Scientist: The target is a phosphohistidine phosphatase from unclassified Bacteroidota, possibly one domain of it: MKKIILVRHAKAEDTITSSDKERSLVAKGKKQAQFVAEKLKKIITPDLIITSSAFRALETAIIFATEMDYPHSKIVLNEQLYYDYDKYFLVELISNYKNIDTVFIFGHNMPISEVAYDLAVGYKKSMQKSEALGIKFNVSDWNDVLKTNGEVFINQLPQ

The starting binder is a nanobody of 124 residues: QVQLQESGGGLVQAGDSLRLSCAASGRTFSLDTMGWFRQAPGKEREFVAGIYPSGRITHYADFVKGRFTISRDNVKNTVYLQMNSLKPEDTAVYYCAASDRYVKFTNLGAYAYWGQGTQVTVSS

Here is the predicted structure of the unmutated complex.
């Protein structure tokens, strides 16, 4: 059983003061991310956390990691998750890691919503900020995820 | 100088098999997204197959229907297209293409390097 938890980063500053990558979470965003992480802690444990290098995505991932007792030093940054990608790239990235069954991916619209649409049966909408979508695949190898339909088993919205 | 050179094309009968090769030179392509595209006379160039650097993640156009297999040998700096159960509709010039990072397989405009093509002709 392989599981992908897609998380769209929480609410960040609207105004760019230095660069887009450096936009930080606002207080509402931090509260919403904390709420979602608390709910997920009760039902899922990450083997691997991968995040976009953008500060708002990394901050969201850190909130989840803290709540779930996942070491911050083990959070993986991936620059491509800040840019455009699809399900093929995502599975390529994940498959480079050994002995993992549950992965959390922190990213941005639109790519994260497009991946959700493509992987999950019946998920036909754009992900909200702080939304966590868990998709499970009845396969033993990450490479087989692309050959199967994913079933939504977590759909946690912020309050 | 960076070059991609296709080989293995030719004239065959419907139902036959061909194996195309794309030899790369001038740089190592082991980190590149590699793709095969084809162009029939009077038609636009279209995606056939793509493969990521690992060699494990591949994608095929719908018309392939399990007949073609893309593979790569990163030591030989070469990508292959095994083409089985060929049809007259497969008649085209086949092009090898490379991009120096992860691109969407079907995005023709994202591929930076192109071969000159090899002709495949399938007679009925």
């Amino acid at each position: 059983m392989k599981k992908i938890i897609l998380v769209r980063h929480a609410k960040a500053e609207d105004t760019i003061t230095s660069s887009d990558k450096e936009r930080s979470l606002v207080a509402k965003g931090k509260k919403q991310a904390q709420f979602v992480a608390e709910k997920l802690k009760k039902i899922i444990t990450p083997d691997l956390i991968i995040t976009s290098s953008a500060f708002r995505a990394l901050e969201t991932a850190i909130i989840f990691a803290t709540e779930m007792d996942y070491p911050h030093s083990k959070i993986v940054l991936n620059e491509q998750l800040y840019y455009d990608y699809d399900k093929y790239f995502l599975v390529e990235l994940i498959s480079n890691y050994k002995n993992i069954d549950t992965v959390f991916i922190f990213g941005h619209n639109m790519p994260i919503s497009e991946v959700a649409y493509d992987l999950a049966v019946g998920y036909k909408k754009s992900m909200q900020k702080s939304e966590a979508l868990g998709i499970k695949f009845n396969v033993s190898d990450w490479n087989d995820v692309l050959k199967t339909n994913g079933e939504v088993f977590i759909n946690q919205l912020p309050q | 100088q960076v070059q991609l050179q296709e080989s293995g094309g030719g004239l065959v009968q419907a139902g036959d098999s061909l194996r195309l090769s794309c030899a790369a030179s001038g740089r190592t392509f082991s980190l590149d997204t590699m793709g095969w595209f084809r162009q029939a006379p009077g038609k636009e160039r279209e995606f056939v197959a793509g493969i990521y650097p690992s060699g494990r993640i591949t994608h095929y156009a719908d018309f392939v229907k399990g007949r073609f297999t893309i593979s790569r040998d990163n030591v030989k700096n070469t990508v292959y297209l095994q083409m089985n159960s060929l049809k007259p509709e497969d008649t085209a010039v086949y092009y090898c293409a490379a991009s120096d990072r992860y691109v969407k397989f079907t995005n023709l405009g994202a591929y930076a390097y192109w071969g000159q093509g090899t002709q495949v002709t399938v007679s009925s």

Where do they meet?

Colleague: Numbering runs sequentially along each chain, without an antibody scheme. The binder's CDR2 sits against the target's helical Tyr88, Phe89 and Glu92 and extends to Asn143 and Leu146. CDR3 shares that helix and reaches target Glu114 and the loop of Asp84, Tyr85 and Asp86. Every structure, and every gain, loss or tie, is computed rather than measured.

Scientist: The first trial is p.Tyr52Thr, in CDR2, where the tyrosine rests against target Tyr88, Phe89 and Glu92. Summarise the consequence for binding.

Colleague: Predicted binding is greatly reduced. The variant cannot be placed reliably on the target. Threonine is probably too small to cover the surface the ring spans.

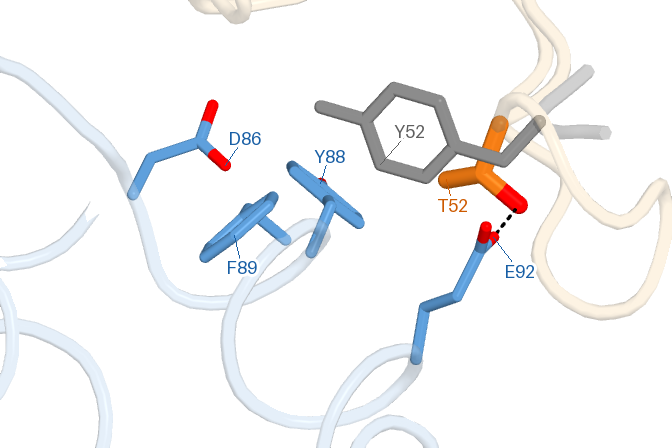
The p.Tyr52Thr substitution, with the old side chain gray, the new one orange, and target Asp86, Tyr88, Phe89 and Glu92 blue. Each close-up shows one of several predicted models, with close polar atoms joined by dashes; a bond that most other predictions lack is treated as absent in the text.

Scientist: Binder Ser54, in CDR2, hydrogen-bonds to target Glu92 through both backbone and side chain. Is p.Ser54Val a stronger binder than the starting design?

Colleague: No, it is predicted to be far weaker. No dependable binding arrangement emerges. Valine has no hydroxyl to offer the carboxylate, and its bulk may disturb the backbone bond too.

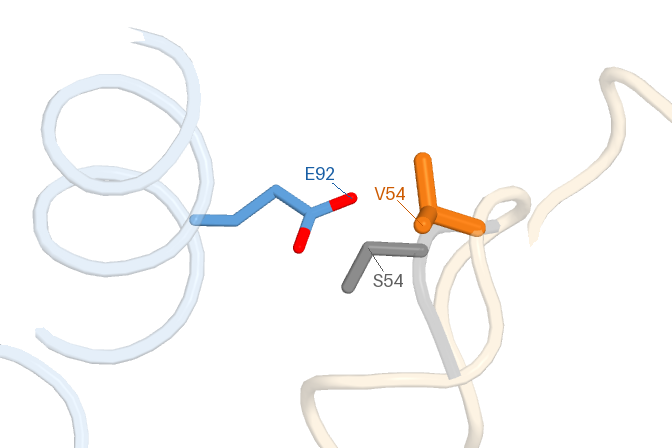
The p.Ser54Val substitution beside target Glu92.

Scientist: Binder Arg56, also in CDR2, hydrogen-bonds to target Ser95 and Asn96 and leans on Asn143. True or false: p.Arg56Gln would outperform the starting design.

Colleague: True, by prediction, and it becomes the working design. Glutamine keeps the Asn143 contact without those hydrogen bonds, while binder Ile57 gains contacts with target Val91 and Asn143. The shorter side chain may let its neighbour settle closer.

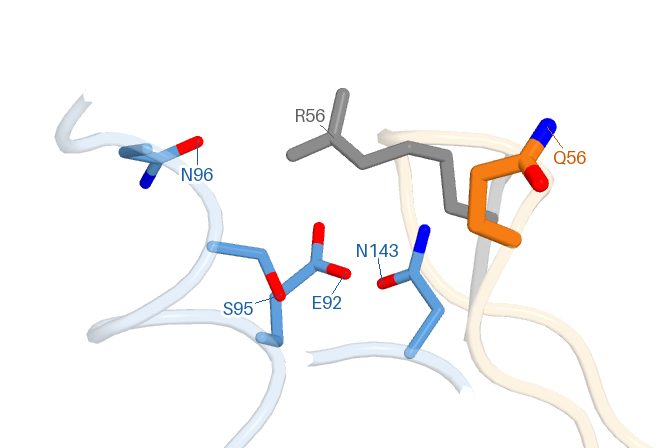
The p.Arg56Gln substitution with target Glu92, Ser95, Asn96 and Asn143.

Scientist: Good or bad for binding: p.Tyr52Asp, replacing the ring that lies on target Tyr88, Phe89 and Glu92?

Colleague: Very bad, the predictions say, and the variant's position on the target is uncertain. As with threonine, losing the ring is the likely cost, and aspartate may also repel Glu92.

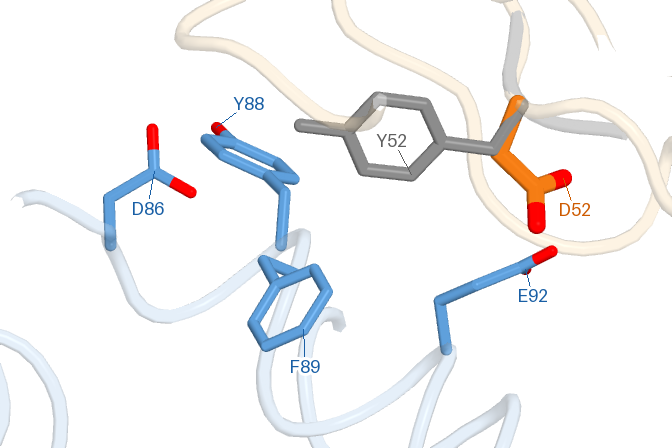
The p.Tyr52Asp variant laid onto the earlier design's pose, with target Asp86, Tyr88, Phe89 and Glu92.

Scientist: In CDR3, binder Tyr102 touches target Phe89. How does p.Tyr102Pro compare with the working design in affinity?

Colleague: Its predicted affinity falls short. Proline still meets Phe89, and binder Tyr52 gains a hydrogen bond to that residue's backbone, but binder Ile57 loses target Val91. Proline may constrain the loop while giving up tyrosine's reach and hydroxyl.

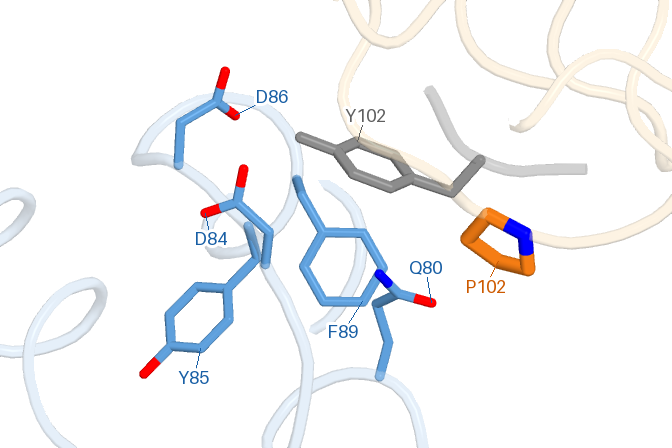
The p.Tyr102Pro substitution with target Gln80, Asp84, Tyr85, Asp86 and Phe89.

Scientist: Binder Ile57, in CDR2, nestles among target Tyr88, Val91, Glu92, Asn143 and Leu146. Sum up the effect of p.Ile57Tyr.

Colleague: Computed binding drops sharply, with no trustworthy placement of the nanobody. A rigid aromatic ring is probably too bulky for this partly hydrophobic niche.

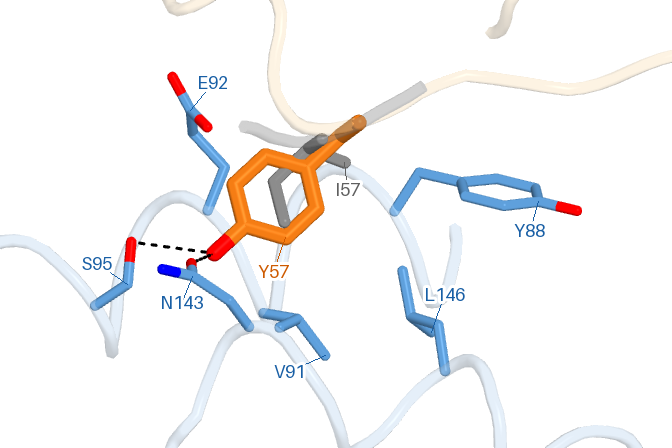
The p.Ile57Tyr substitution among target Tyr88, Val91, Glu92, Ser95, Asn143 and Leu146.

Scientist: Binder Lys104, in CDR3, lies along target Asp84, Tyr85 and Asp86, forming a salt bridge with Asp84. Does p.Lys104Arg bind more strongly than the working design?

Colleague: No, the two are predicted to be about equivalent, so lysine stays. Arginine forms salt bridges with target Asp84 and Glu114, hydrogen-bonds to the Tyr85 backbone and touches Asp86. Either long, positive side chain seems to suit this acidic patch.

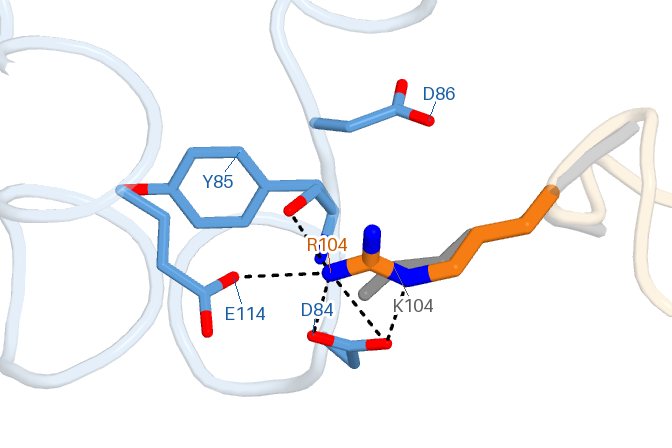
The p.Lys104Arg substitution with target Asp84, Tyr85, Asp86 and Glu114.

Scientist: True or false: p.Ile57Leu, reshaping the side chain set among target Tyr88, Val91, Glu92, Asn143 and Leu146, would outperform the working design.

Colleague: False, it is expected to underperform by a wide margin, and its contacts cannot be assigned with confidence. Leucine matches isoleucine in size but branches one carbon farther from the backbone, so shape appears to matter beyond hydrophobicity.

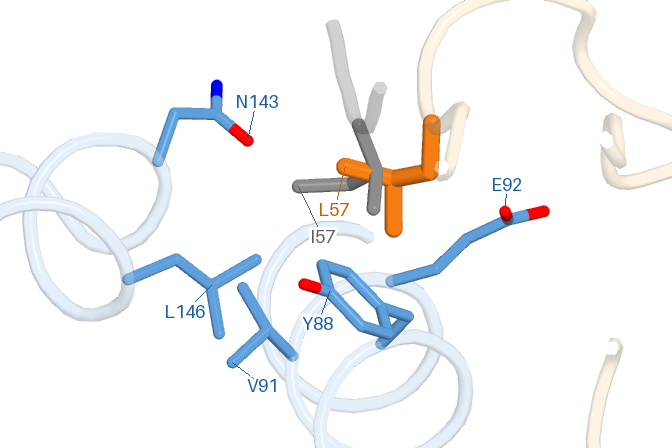
The p.Ile57Leu substitution among target Tyr88, Val91, Glu92, Asn143 and Leu146.

Scientist: Binder Pro53, in CDR2, only grazes target Glu92. Is p.Pro53Lys good or bad for binding?

Colleague: Good, as modelled, and Lys53 joins Gln56 in the working design. Lysine also just brushes Glu92, so the contacts do not explain the gain. A positive charge near an acidic surface, or a freer backbone, might contribute.

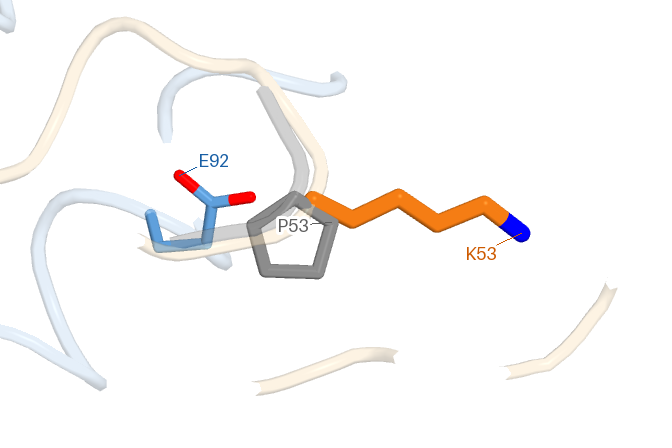
The p.Pro53Lys substitution beside target Glu92.

Scientist: Binder Asp32, in CDR1, has no lasting contact with the target. I would like to know how p.Asp32Lys compares with the working design.

Colleague: It falls far short in predicted affinity. Lysine finds no steady partner on the target either, leaving the loss unexplained by contacts. The aspartate might help organise the binder's own loops.

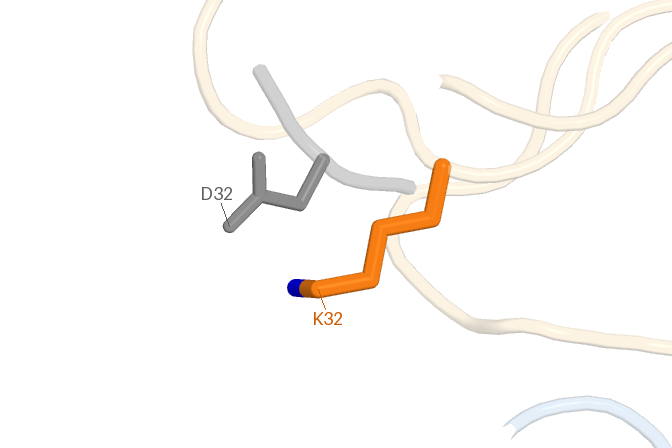
The p.Asp32Lys substitution, with no target residue close enough to draw.

Scientist: Binder Ile57 now rests on target Tyr88, Glu92 and Leu146. Summarise what p.Ile57Ser does to binding.

Colleague: It reduces predicted binding. Serine hydrogen-bonds to the Tyr88 backbone and touches Glu92, but no longer reaches Leu146. The polar bond apparently cannot repay the lost hydrophobic packing.

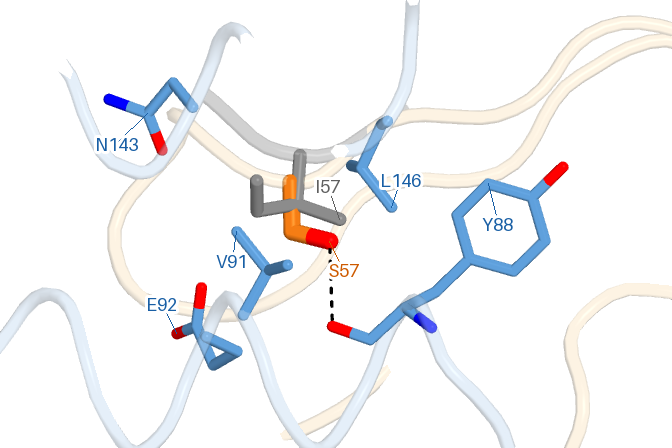
The p.Ile57Ser substitution among target Tyr88, Val91, Glu92, Asn143 and Leu146.

Scientist: Binder Tyr102 now lies against target Phe89 and Glu92, hydrogen-bonds to Glu92, and bonds through its backbone to Gln80. Is p.Tyr102Trp a stronger binder?

Colleague: No, it is modelled as weaker than the working design. Tryptophan stays against Phe89 and Glu92, but both hydrogen bonds disappear. The larger ring, lacking a hydroxyl, probably cannot reproduce tyrosine's polar fit.

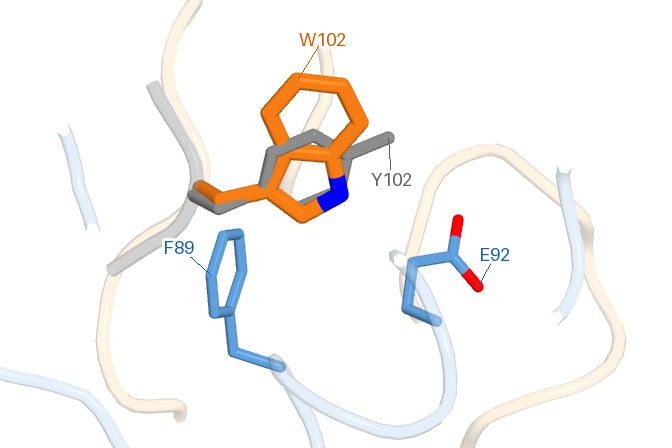
The p.Tyr102Trp substitution with target Phe89 and Glu92.

Scientist: True or false: p.Ile57Arg, replacing the isoleucine against target Tyr88, Glu92 and Leu146, would beat the working design.

Colleague: False, it is predicted to underperform. Arginine touches those residues and target Val91, forms a salt bridge with Glu92, and hydrogen-bonds to Ser95 and Asn143. Stripping water from a charged group and immobilising a long side chain may cost more than these contacts return.

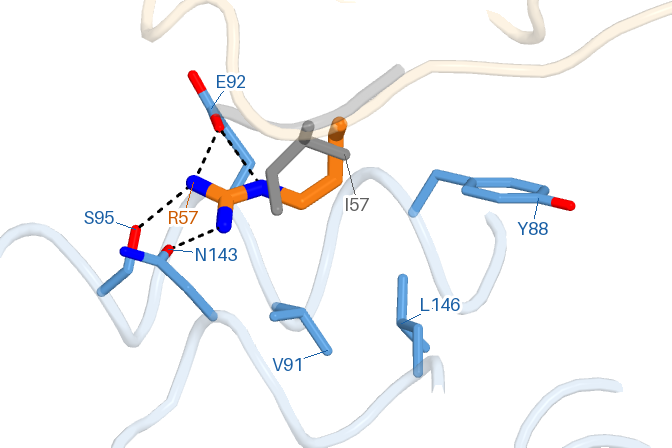
The p.Ile57Arg substitution among target Tyr88, Val91, Glu92, Ser95, Asn143 and Leu146.

Scientist: Take that same isoleucine, on target Tyr88, Glu92 and Leu146. Good or bad: p.Ile57Val?

Colleague: Good for predicted binding, so Val57 is carried forward with Lys53 and Gln56. Valine keeps Tyr88 and Glu92 and trades Leu146 for target Val91. Like isoleucine it is hydrophobic and branches at the beta carbon, and being one carbon smaller may let it sit more snugly.

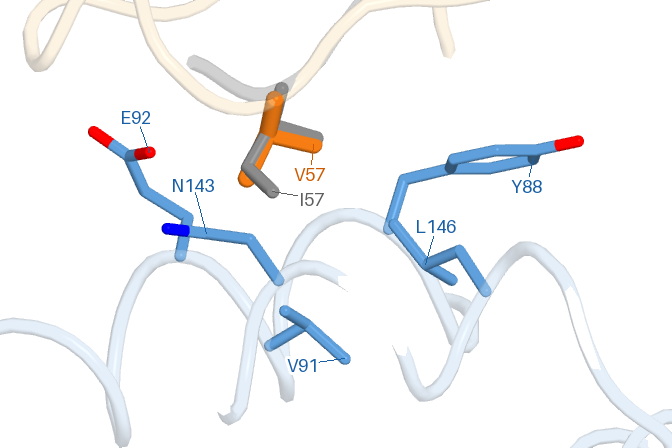
The p.Ile57Val substitution among target Tyr88, Val91, Glu92, Asn143 and Leu146.

Scientist: Binder Lys104 now forms salt bridges with target Asp84 and Glu114 and lies along Tyr85 and Asp86. How does p.Lys104Phe compare with the working design?

Colleague: Its computed affinity is lower. Phenylalanine touches Asp84, Tyr85 and Asp86 without any salt bridge, and binder Tyr102 loses its backbone bond to target Gln80. Since arginine is tolerated, positive charge is probably what is missing.

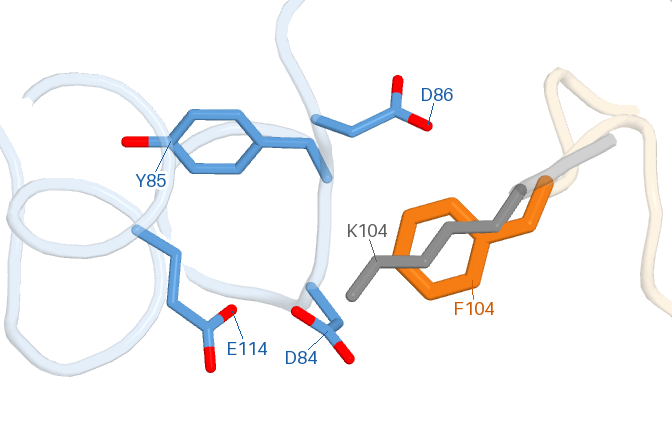
The p.Lys104Phe substitution with target Asp84, Tyr85, Asp86 and Glu114.

Scientist: Binder Gln56 now only skims target Asn143. Summarise the consequence of p.Gln56Arg, which restores the starting residue.

Colleague: Predicted binding is essentially unaltered, and glutamine stays. Arginine hydrogen-bonds to the backbone of target Ser95 and leans on Asn143. Glutamine's earlier advantage may depend on its neighbours, as binder positions 53 and 57 now differ.

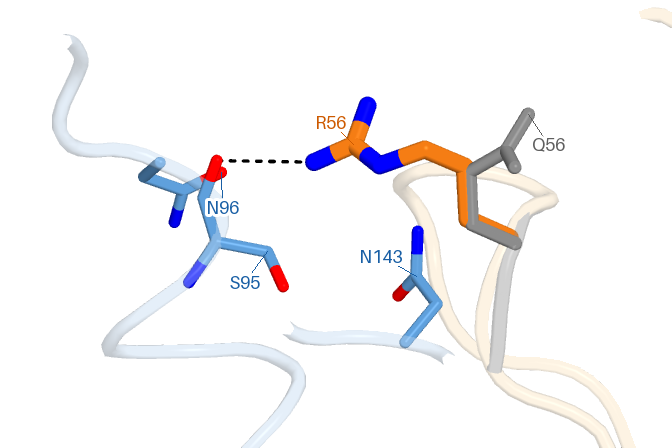
The p.Gln56Arg substitution with target Ser95, Asn96 and Asn143.

Scientist: Does p.Gln56Tyr, replacing that glutamine and its light touch on target Asn143, give a stronger binder than the working design?

Colleague: No, a much weaker one is predicted. Tyrosine hardly meets Asn143 either, and binder Tyr102 loses its backbone bond to target Gln80. The local contacts do not account for so large a drop, though the ring might shift how the binder sits.

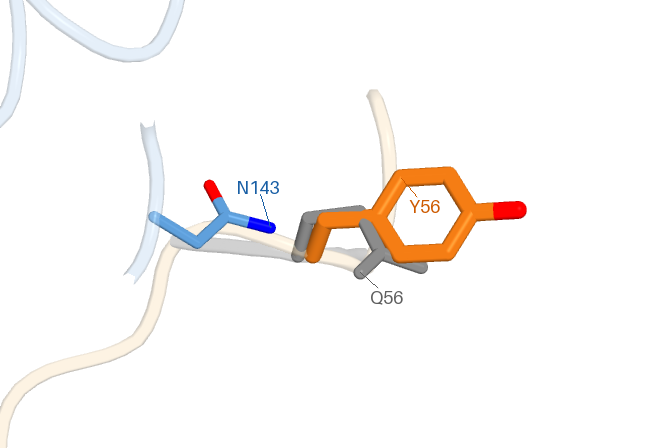
The p.Gln56Tyr substitution beside target Asn143.

Scientist: Binder Tyr102 still touches target Phe89 and Glu92 and hydrogen-bonds to Gln80 and Glu92. True or false: with Val57 now in the binder, p.Tyr102Trp would outperform the working design.

Colleague: False, it is again expected to underperform. Here tryptophan spreads over target Gln80, Asp84, Tyr85, Asp86 and Phe89. Binder Gln56 gains a hydrogen bond to target Asn143, while binder Tyr52 loses Phe89. Both tryptophan trials lack the hydrogen bonds of Tyr102, which suggests that broader packing cannot replace them.

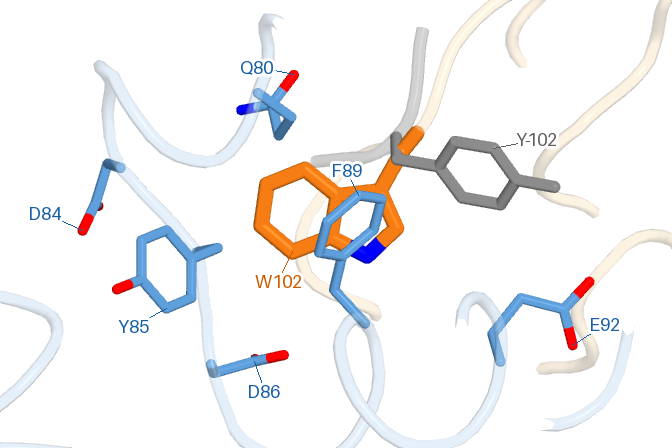
The p.Tyr102Trp substitution with target Gln80, Asp84, Tyr85, Asp86, Phe89 and Glu92.

Scientist: Which design is best overall?

Colleague: The one carrying p.Pro53Lys, p.Arg56Gln and p.Ile57Val, all in CDR2. It is predicted to bind far better than the start, with a confidently modelled interface. Its sequence is: QVQLQESGGGLVQAGDSLRLSCAASGRTFSLDTMGWFRQAPGKEREFVAGIYKSGQVTHYADFVKGRFTISRDNVKNTVYLQMNSLKPEDTAVYYCAASDRYVKFTNLGAYAYWGQGTQVTVSS

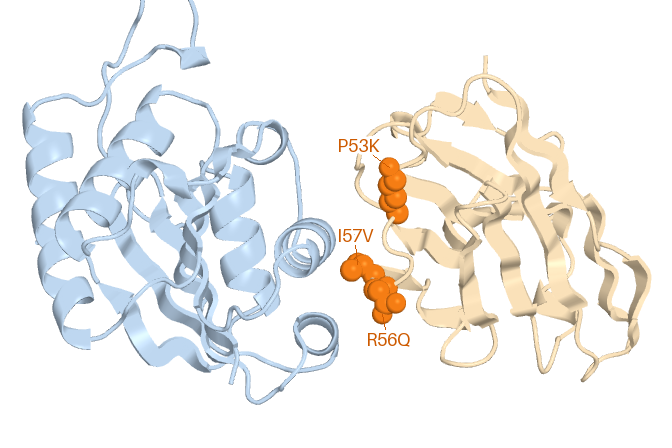
The whole final complex, with the target pale blue, the binder pale orange, and side chains that differ from the start as orange spheres.

Scientist: So what does this target want from a binder?

Colleague: The predictions favour aromatic packing and well-placed hydroxyls around target Tyr88, Phe89 and Glu92. Binder Tyr52 spans that surface, Ser54 hydrogen-bonds to target Glu92, and Tyr102 combines packing with bonds to target Glu92 and Gln80. Binder His59 and Phe105 also contact target Tyr88, though no trial tests them. Binder position 57 does best with a small, beta-branched hydrophobic residue, and position 104 with a long, positive side chain facing target Asp84 and Glu114. At the binder's rim, lysine is preferred to proline at 53, and either glutamine or arginine serves at 56 in the final setting.

The predictions disfavour small polar residues at binder position 52, valine at 54, tyrosine at 56, proline or tryptophan at 102, and phenylalanine at 104. At 57 they disfavour bulky, polar or differently branched side chains, even one that adds contacts. They also favour keeping binder Asp32 over reversing its charge, although it makes no steady contact with the target.